Designing a minibinder against flagellar protein FliT

The target is the flagellar protein FliT from Thioalkalivibrio sp., or possibly one domain of it.

Target sequence: MSTEAARGHLEEALVLVDEALAAAECGEWEQVSELDARCRDASRAVADALQGYDPRPLVNGFVRLRERHRRLLELAEEHRDELARASRESRRGRQGARAYEDNT

Starting minibinder, 75 residues: NNKPNGSLQDFLDALDAVFDEVEKLAGDPDLTDEEVAKKAVDKVVREHPVSEKTVKVLVKIAVLLYSQKRKALAQ

The predicted pose of the binder on its target:
Amino acid sequence: MSTEAARGHLEEALVLVDEALAAAECGEWEQVSELDARCRDASRAVADALQGYDPRPLVNGFVRLRERHRRLLELAEEHRDELARASRESRRGRQGARAYEDNT
Amino acid sequence: NNKPNGSLQDFLDALDAVFDEVEKLAGDPDLTDEEVAKKAVDKVVREHPVSEKTVKVLVKIAVLLYSQKRKALAQ
Repeated sequence: MSTEAARGHLEEALVLVDEALAAAECGEWEQVSELDARCRDASRAVADALQGYDPRPLVNGFVRLRERHRRLLELAEEHRDELARASRESRRGRQGARAYEDNT
Repeated sequence: NNKPNGSLQDFLDALDAVFDEVEKLAGDPDLTDEEVAKKAVDKVVREHPVSEKTVKVLVKIAVLLYSQKRKALAQ
């Protein structure tokens, strides 16, 4: 394994997180989940490939990956909070209503 | 409280935690880069169920980032 292999995995992870962000902005959360899982797998491959090698050329890519993942988590948290608030509002009429009343 | 035991943390969650911790520790003038790295590894391994090998790679990256920032300011 090498720095070049790690760069390939990192570029894959960056593409996947960007696609996940685009899907999140469109409300396509099933696709977000699939893309995020693939991004996590690619990201683990980066760490494995870098063991014993100089990570310096990839530092900026990791910064970008971290920041984009943070944004994705923020969007996911906002979505979860919206579903929780909708569930509370329906509590007066029916207890235990499912979170998917508005098709998301 | 009922917390799931042994849930695996994603690599990306650990990456975020490493960068946050190194940033905090690097602001302490009493710590060397080596001390920053050791403390960051210990904390992240304890709080996130990820391998120590992986965390050490992440910490090395974060320390390099802050070393690069110091170099740029010294020009």

The site on FliT is mostly helical. It combines nonpolar residues, including A47, L50, F62, V63 and L65, with the arginines R40, R44, R56, R66 and R70, while a loop contributes Q51, G52, Y53 and P55. All structures and outcomes here come from prediction, and none is measured.

Each step mutates the binder and is compared with the baseline, the best design so far. At first that is the starting design, which cannot be placed reliably on the target.

1. What happens with L15→Y/D20→N/K53→E, which alters the binder's first and third helices? The set is computed to be unfavorable and is dropped. It enlarges a leucine, removes a negative charge and reverses a positive one, but neither design has a dependable placement, so contacts cannot explain the result.

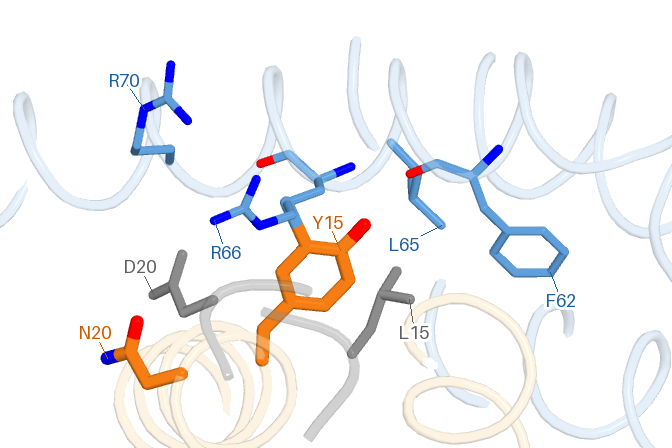
L15→Y/D20→N is shown with old side chains in gray, new ones in orange, and target F62, L65, R66 and R70 in blue. In every panel, a dashed line is a polar contact in that particular model; the text follows the consensus of the predictions, so the two can differ.

2. Does I61→M, in the third helix, make a difference? It is computed to be unfavorable, and I61 stays. Methionine is still nonpolar, though longer and more flexible than isoleucine. The binder's position remains uncertain, leaving no contacts to interpret.

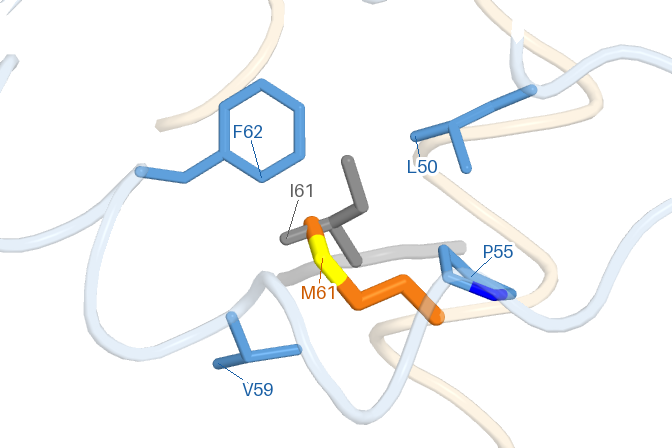
I61→M appears with target L50, P55, V59 and F62.

3. How does the first helix take F19→E? Exchanging this aromatic ring for a carboxylate is computed to be unfavorable, so the starting design remains the baseline. An extra acid might seem suited to an arginine-rich site, but no clear binding mode emerges, and the cause of the decline is unresolved.

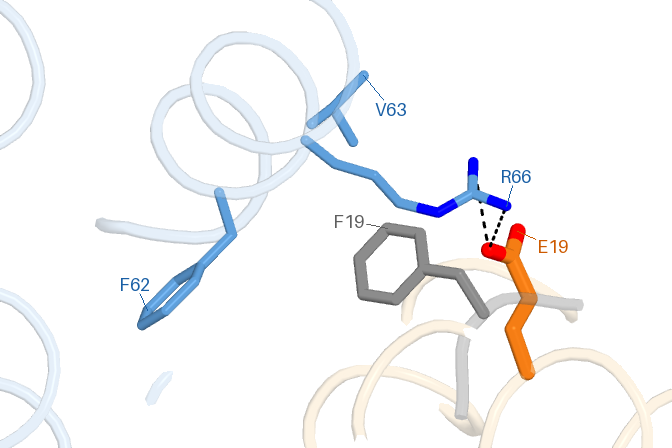
F19→E is drawn beside target F62, V63 and R66.

4. What about F11→V/L12→V/F19→L, which shrinks three nonpolar side chains on the first helix? This too is computed to be unfavorable and is discarded. Less nonpolar surface, or valine's modest tendency to form helices, could be responsible, although there is no trustworthy complex against which to check either idea.

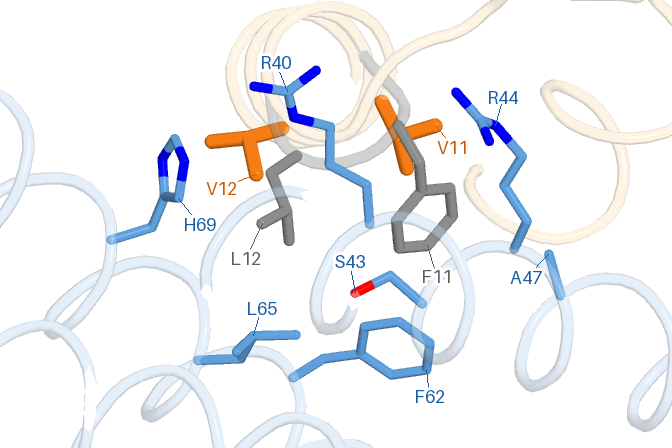
F11→V/L12→V is shown among target R40, S43, R44, A47, F62, L65 and H69.

5. Does Q9→M, in the loop before the first helix, change the picture? The mutation is computed to be favorable and enters the baseline. The binder now has a well-defined position, in which the M9 backbone hydrogen-bonds to target D36 and the residue rests against target D36, L72 and L73. Glutamine has the same backbone, so the likelier advantage is that a nonpolar side chain suits those leucines better than an amide does.

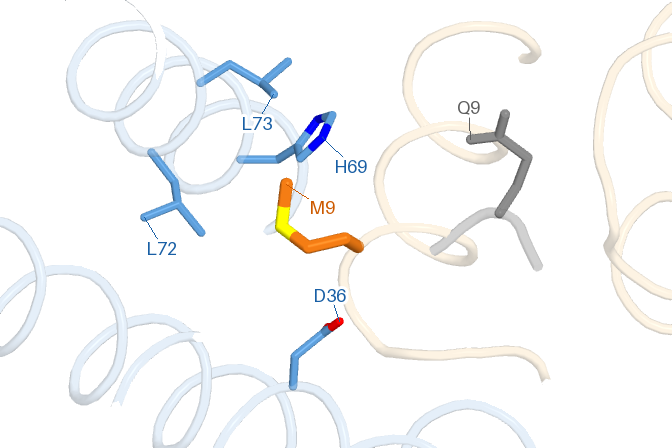
Q9→M is shown with target D36, H69, L72 and L73, the old binder laid onto the new pose.

6. What does a positive charge from Q68→R do in the third helix? The computed effect is neutral, and the baseline keeps Q68. Neither glutamine nor arginine makes a lasting contact with FliT in this arrangement, which fits the lack of change.

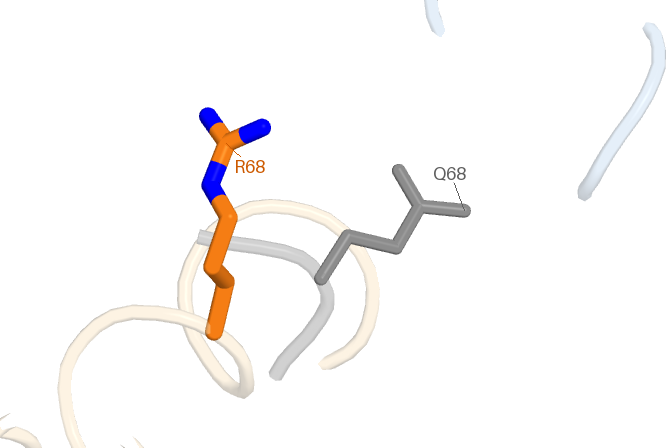
Q68→R is shown with no target residue near enough to draw.

7. Does shortening a third-helix side chain with L64→V matter? It comes out about even and is not adopted. Leucine lies against target P55 and R56, whereas valine meets R56 and V59. One small nonpolar contact seems to substitute for another.

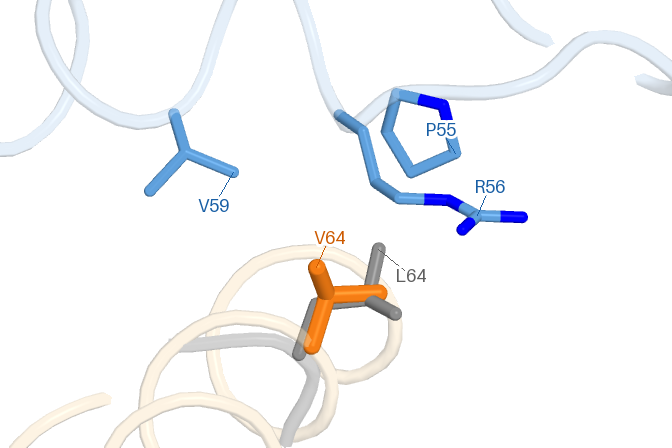
L64→V appears beside target P55, R56 and V59.

8. How does F11→M fare in the first helix? It is computed to be unfavorable, so F11 is retained. The phenylalanine sits against target S43, and with methionine the binder can no longer be placed with confidence. A broad, rigid ring may steady this end of the helix in a way that a flexible chain cannot.

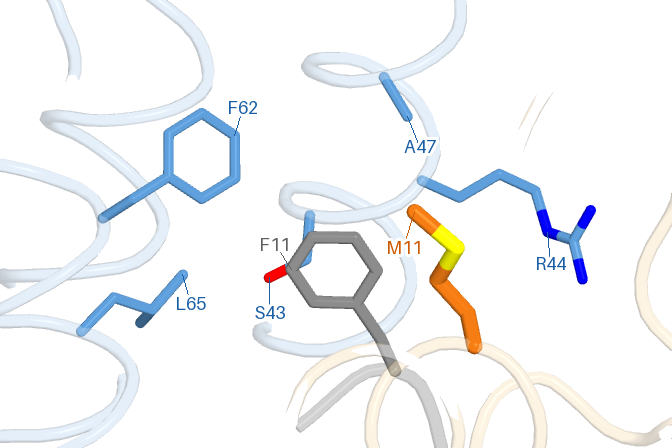
F11→M is drawn with target S43, R44, A47, F62 and L65.

9. What follows from E52→D/Y66→T/Q68→R, all in the third helix? The combination is computed to be strongly favorable and becomes the baseline. The binder shifts, and R68 hydrogen-bonds to target N60 and lies against V63, where Q68 had no steady partner. Binder position 52 makes no lasting contact before or after, and T66 gives up the tyrosine's faint touch on target R66.

Elsewhere, binder D10 gains packing and a salt bridge with target R40, and binder F11 reaches target A47. Binder S7 and L8 lose their hydrogen bonds to target D36, and binder L15 leaves target R66. Since Q68→R alone is neutral in step 6, its new contacts seem to depend on the accompanying mutations, and no single one can take the credit.

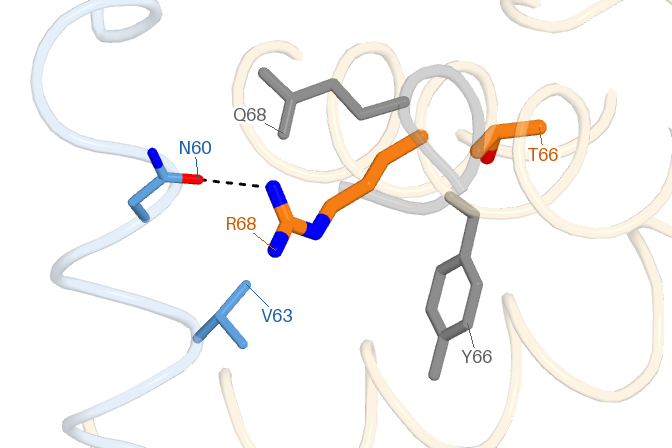
Y66→T/Q68→R is shown with target N60 and V63, the old binder laid onto the new pose.

10. Is the first helix sensitive to the longer acid of D20→E? The prediction is essentially unchanged, and D20 stays. Aspartate forms salt bridges with target R66 and R70, while glutamate only grazes them. The loss may cost so little because binder D16 also pairs with both arginines.

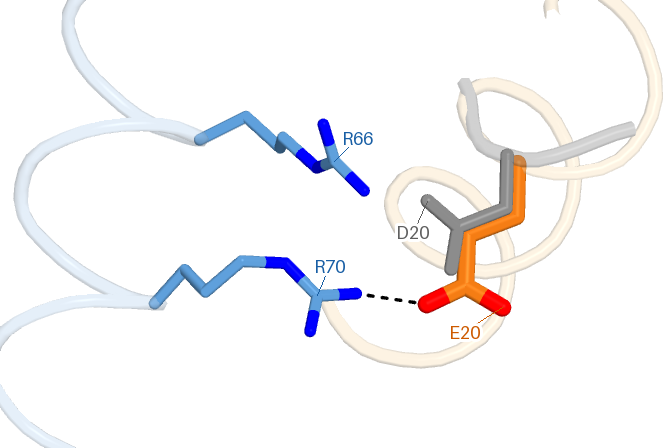
D20→E appears with target R66 and R70.

11. Where does L12→F/D16→T/R68→V lead? It is computed to be strongly unfavorable and is rejected. In the baseline, L12 nestles against target L65 and H69, D16 pairs with target R66 and R70, and R68 engages target N60 and V63. The mutant has no reliable placement at all. Crowding by the ring, loss of the acid and loss of the arginine's hydrogen bond are all plausible causes that this step cannot separate.

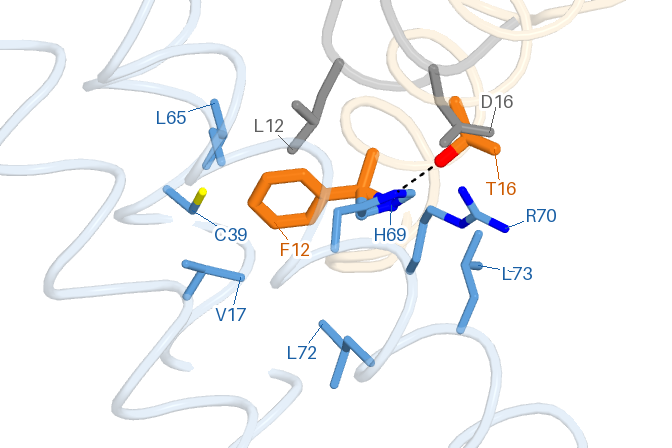
L12→F/D16→T is drawn among target V17, C39, L65, H69, R70, L72 and L73.

12. What comes of L8→F/D20→E/D28→N, two loop mutations and one in the first helix? Together they are computed to be strongly unfavorable, and the baseline stands. Unlike L8, F8 makes steady contacts, meeting target A13, V17, D36, C39 and S43 and hydrogen-bonding to D36 through its backbone. Binder E20 bridges only to target R70, and position 28 stays out of the interface.

The binder also moves. Its M9 regains target D36 and L72, but its D10 loses target R40 and its F11 loses target A47. With D20→E neutral alone, one reading is that the new ring draws the binder into a poorer arrangement despite making contacts of its own.

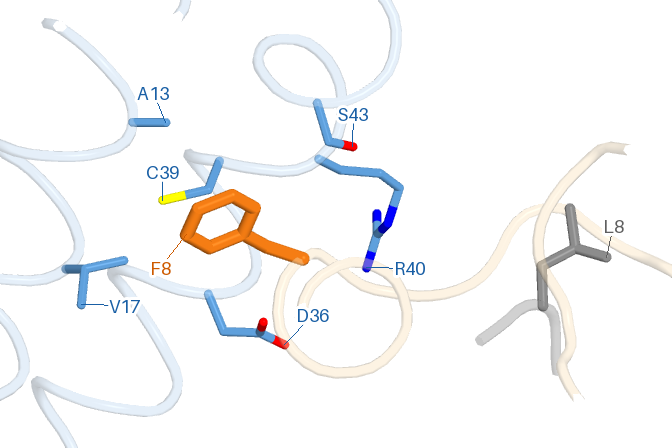
L8→F is shown with target A13, V17, D36, C39, R40 and S43, the old binder laid onto the new pose.

13. How does D13→E/D16→E/L64→Y do, enlarging three side chains while preserving charge? The result is computed to be strongly unfavorable, and none is kept. Beforehand, D13 forms a salt bridge with target R40, D16 does so with target R66 and R70, and L64 touches target P55 and R56. Afterward the binding mode is uncertain. The salt bridges may need aspartate's shorter reach, or tyrosine may be too bulky at position 64.

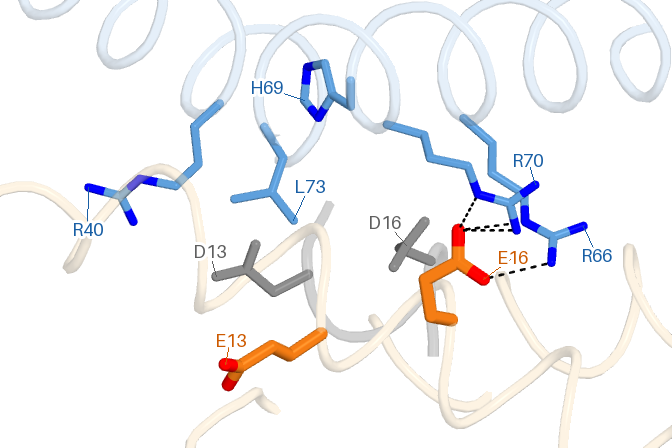
D13→E/D16→E appears with target R40, R66, H69, R70 and L73.

14. What is the effect of L12→A/D20→E/I61→L? This set is computed to be unfavorable and is left behind. Alanine loses the leucine's contacts with target L65 and H69 and only brushes R40 and S43. Binder E20 keeps a salt bridge to target R66, and L61 still meets target P55 and F62. Packing also disappears between binder D16 and target R66, and between binder V57 and target A47. The shortened side chain at 12 is the likeliest cause, though it is not tested alone.

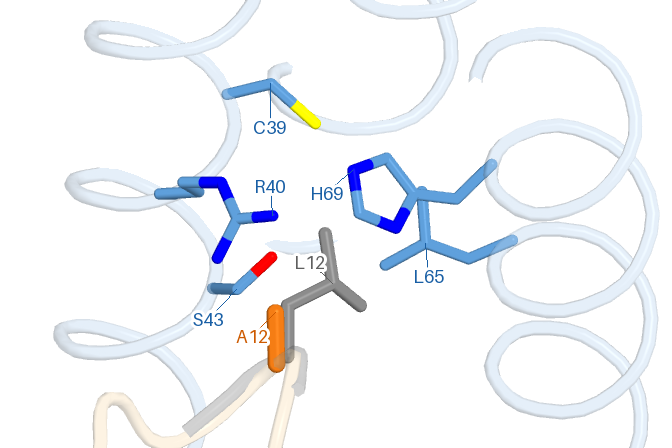
L12→A is drawn with target C39, R40, S43, L65 and H69.

15. What if F19→D/K60→I/L64→Q redistributes polar and nonpolar groups? The change is computed to be strongly unfavorable, so the baseline holds. F19 covers target F62, V63 and R66, whereas aspartate keeps only R66, now with a salt bridge. Binder position 60 touches target P55 either way, and Q64 meets target R56 and V59, as the neutral valine does in step 7. The new ion pair probably cannot repay the lost aromatic packing, although the other mutations may contribute.

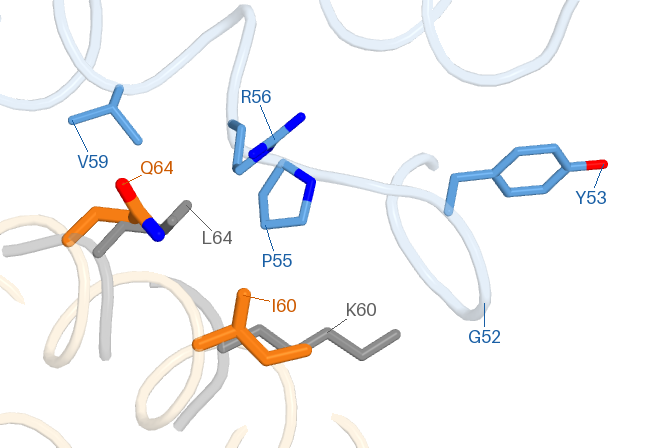
K60→I/L64→Q is shown beside target G52, Y53, P55, R56 and V59.

16. Does reversing a third-helix charge with K69→E register? It is computed to be neutral and is not carried forward. Neither side chain holds a contact with FliT. A salt bridge appears elsewhere, between binder E23 and target R66, but brings no evident benefit.

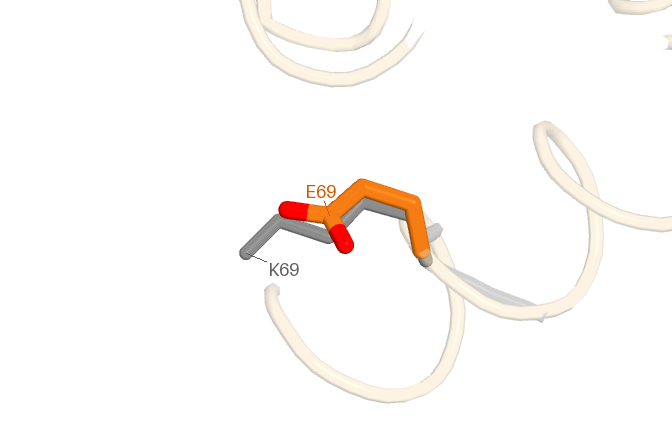
K69→E is shown with no target residue close enough to include.

17. And what of I61→V, which trims one carbon from a third-helix side chain? The two designs are computed to be about equal, so I61 stays. Valine preserves the contacts with target P55 and F62, suggesting that a slightly smaller branched side chain is enough here.

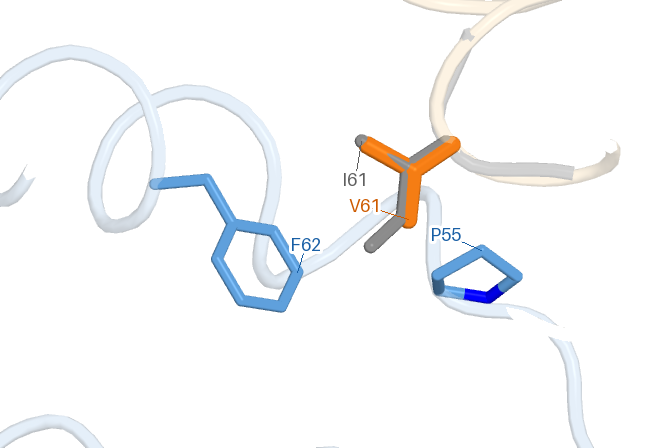
I61→V appears with target P55 and F62.

The best design overall is the baseline from step 9, carrying Q9→M/E52→D/Y66→T/Q68→R. It is computed to be far more favorable than the start and has a confidently predicted interface.

Final sequence: NNKPNGSLMDFLDALDAVFDEVEKLAGDPDLTDEEVAKKAVDKVVREHPVSDKTVKVLVKIAVLLTSRKRKALAQ

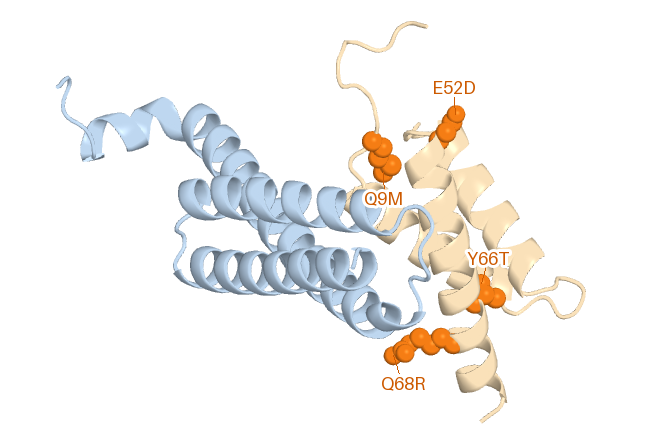
The whole final complex is shown with the target in pale blue, the binder in pale orange, and side chains that differ from the start as orange spheres.

The predictions favor a binder whose first helix presents a nonpolar face bordered by acids. F11 lies against target S43, A47 and F62, L12 against L65 and H69, L15 against F62, and F19 against F62, V63 and R66. Aromatic rings at 11 and 19 and leucine at 12 appear to suit this surface. Alongside them, binder D10 pairs with target R40 and R44, D13 with R40, and D16 and D20 with R66 and R70. Aspartate is the best-supported choice, although position 20 tolerates glutamate.

On the third helix, the predictions favor medium-sized nonpolar side chains: V57 against target A47 and L50, isoleucine or valine at 61 against target P55 and F62, and leucine or valine at 64 near target R56. Binder K53 and K60 touch target Q51 and P55, respectively. Arginine at 68 reaches target N60 and V63 when accompanied by D52 and T66. Methionine at 9 helps establish a placement, though it is not among the final contacts.

The predictions argue against methionine at 11 and, in the starting design, against methionine at 61 or glutamate at 19. With less certainty, because the mutations come in groups, they also disfavor resizing L12, replacing D13 or D16, and putting a bulky ring at 8 or 64. An added contact or salt bridge is not enough by itself to improve predicted binding, especially when existing nonpolar packing is given up.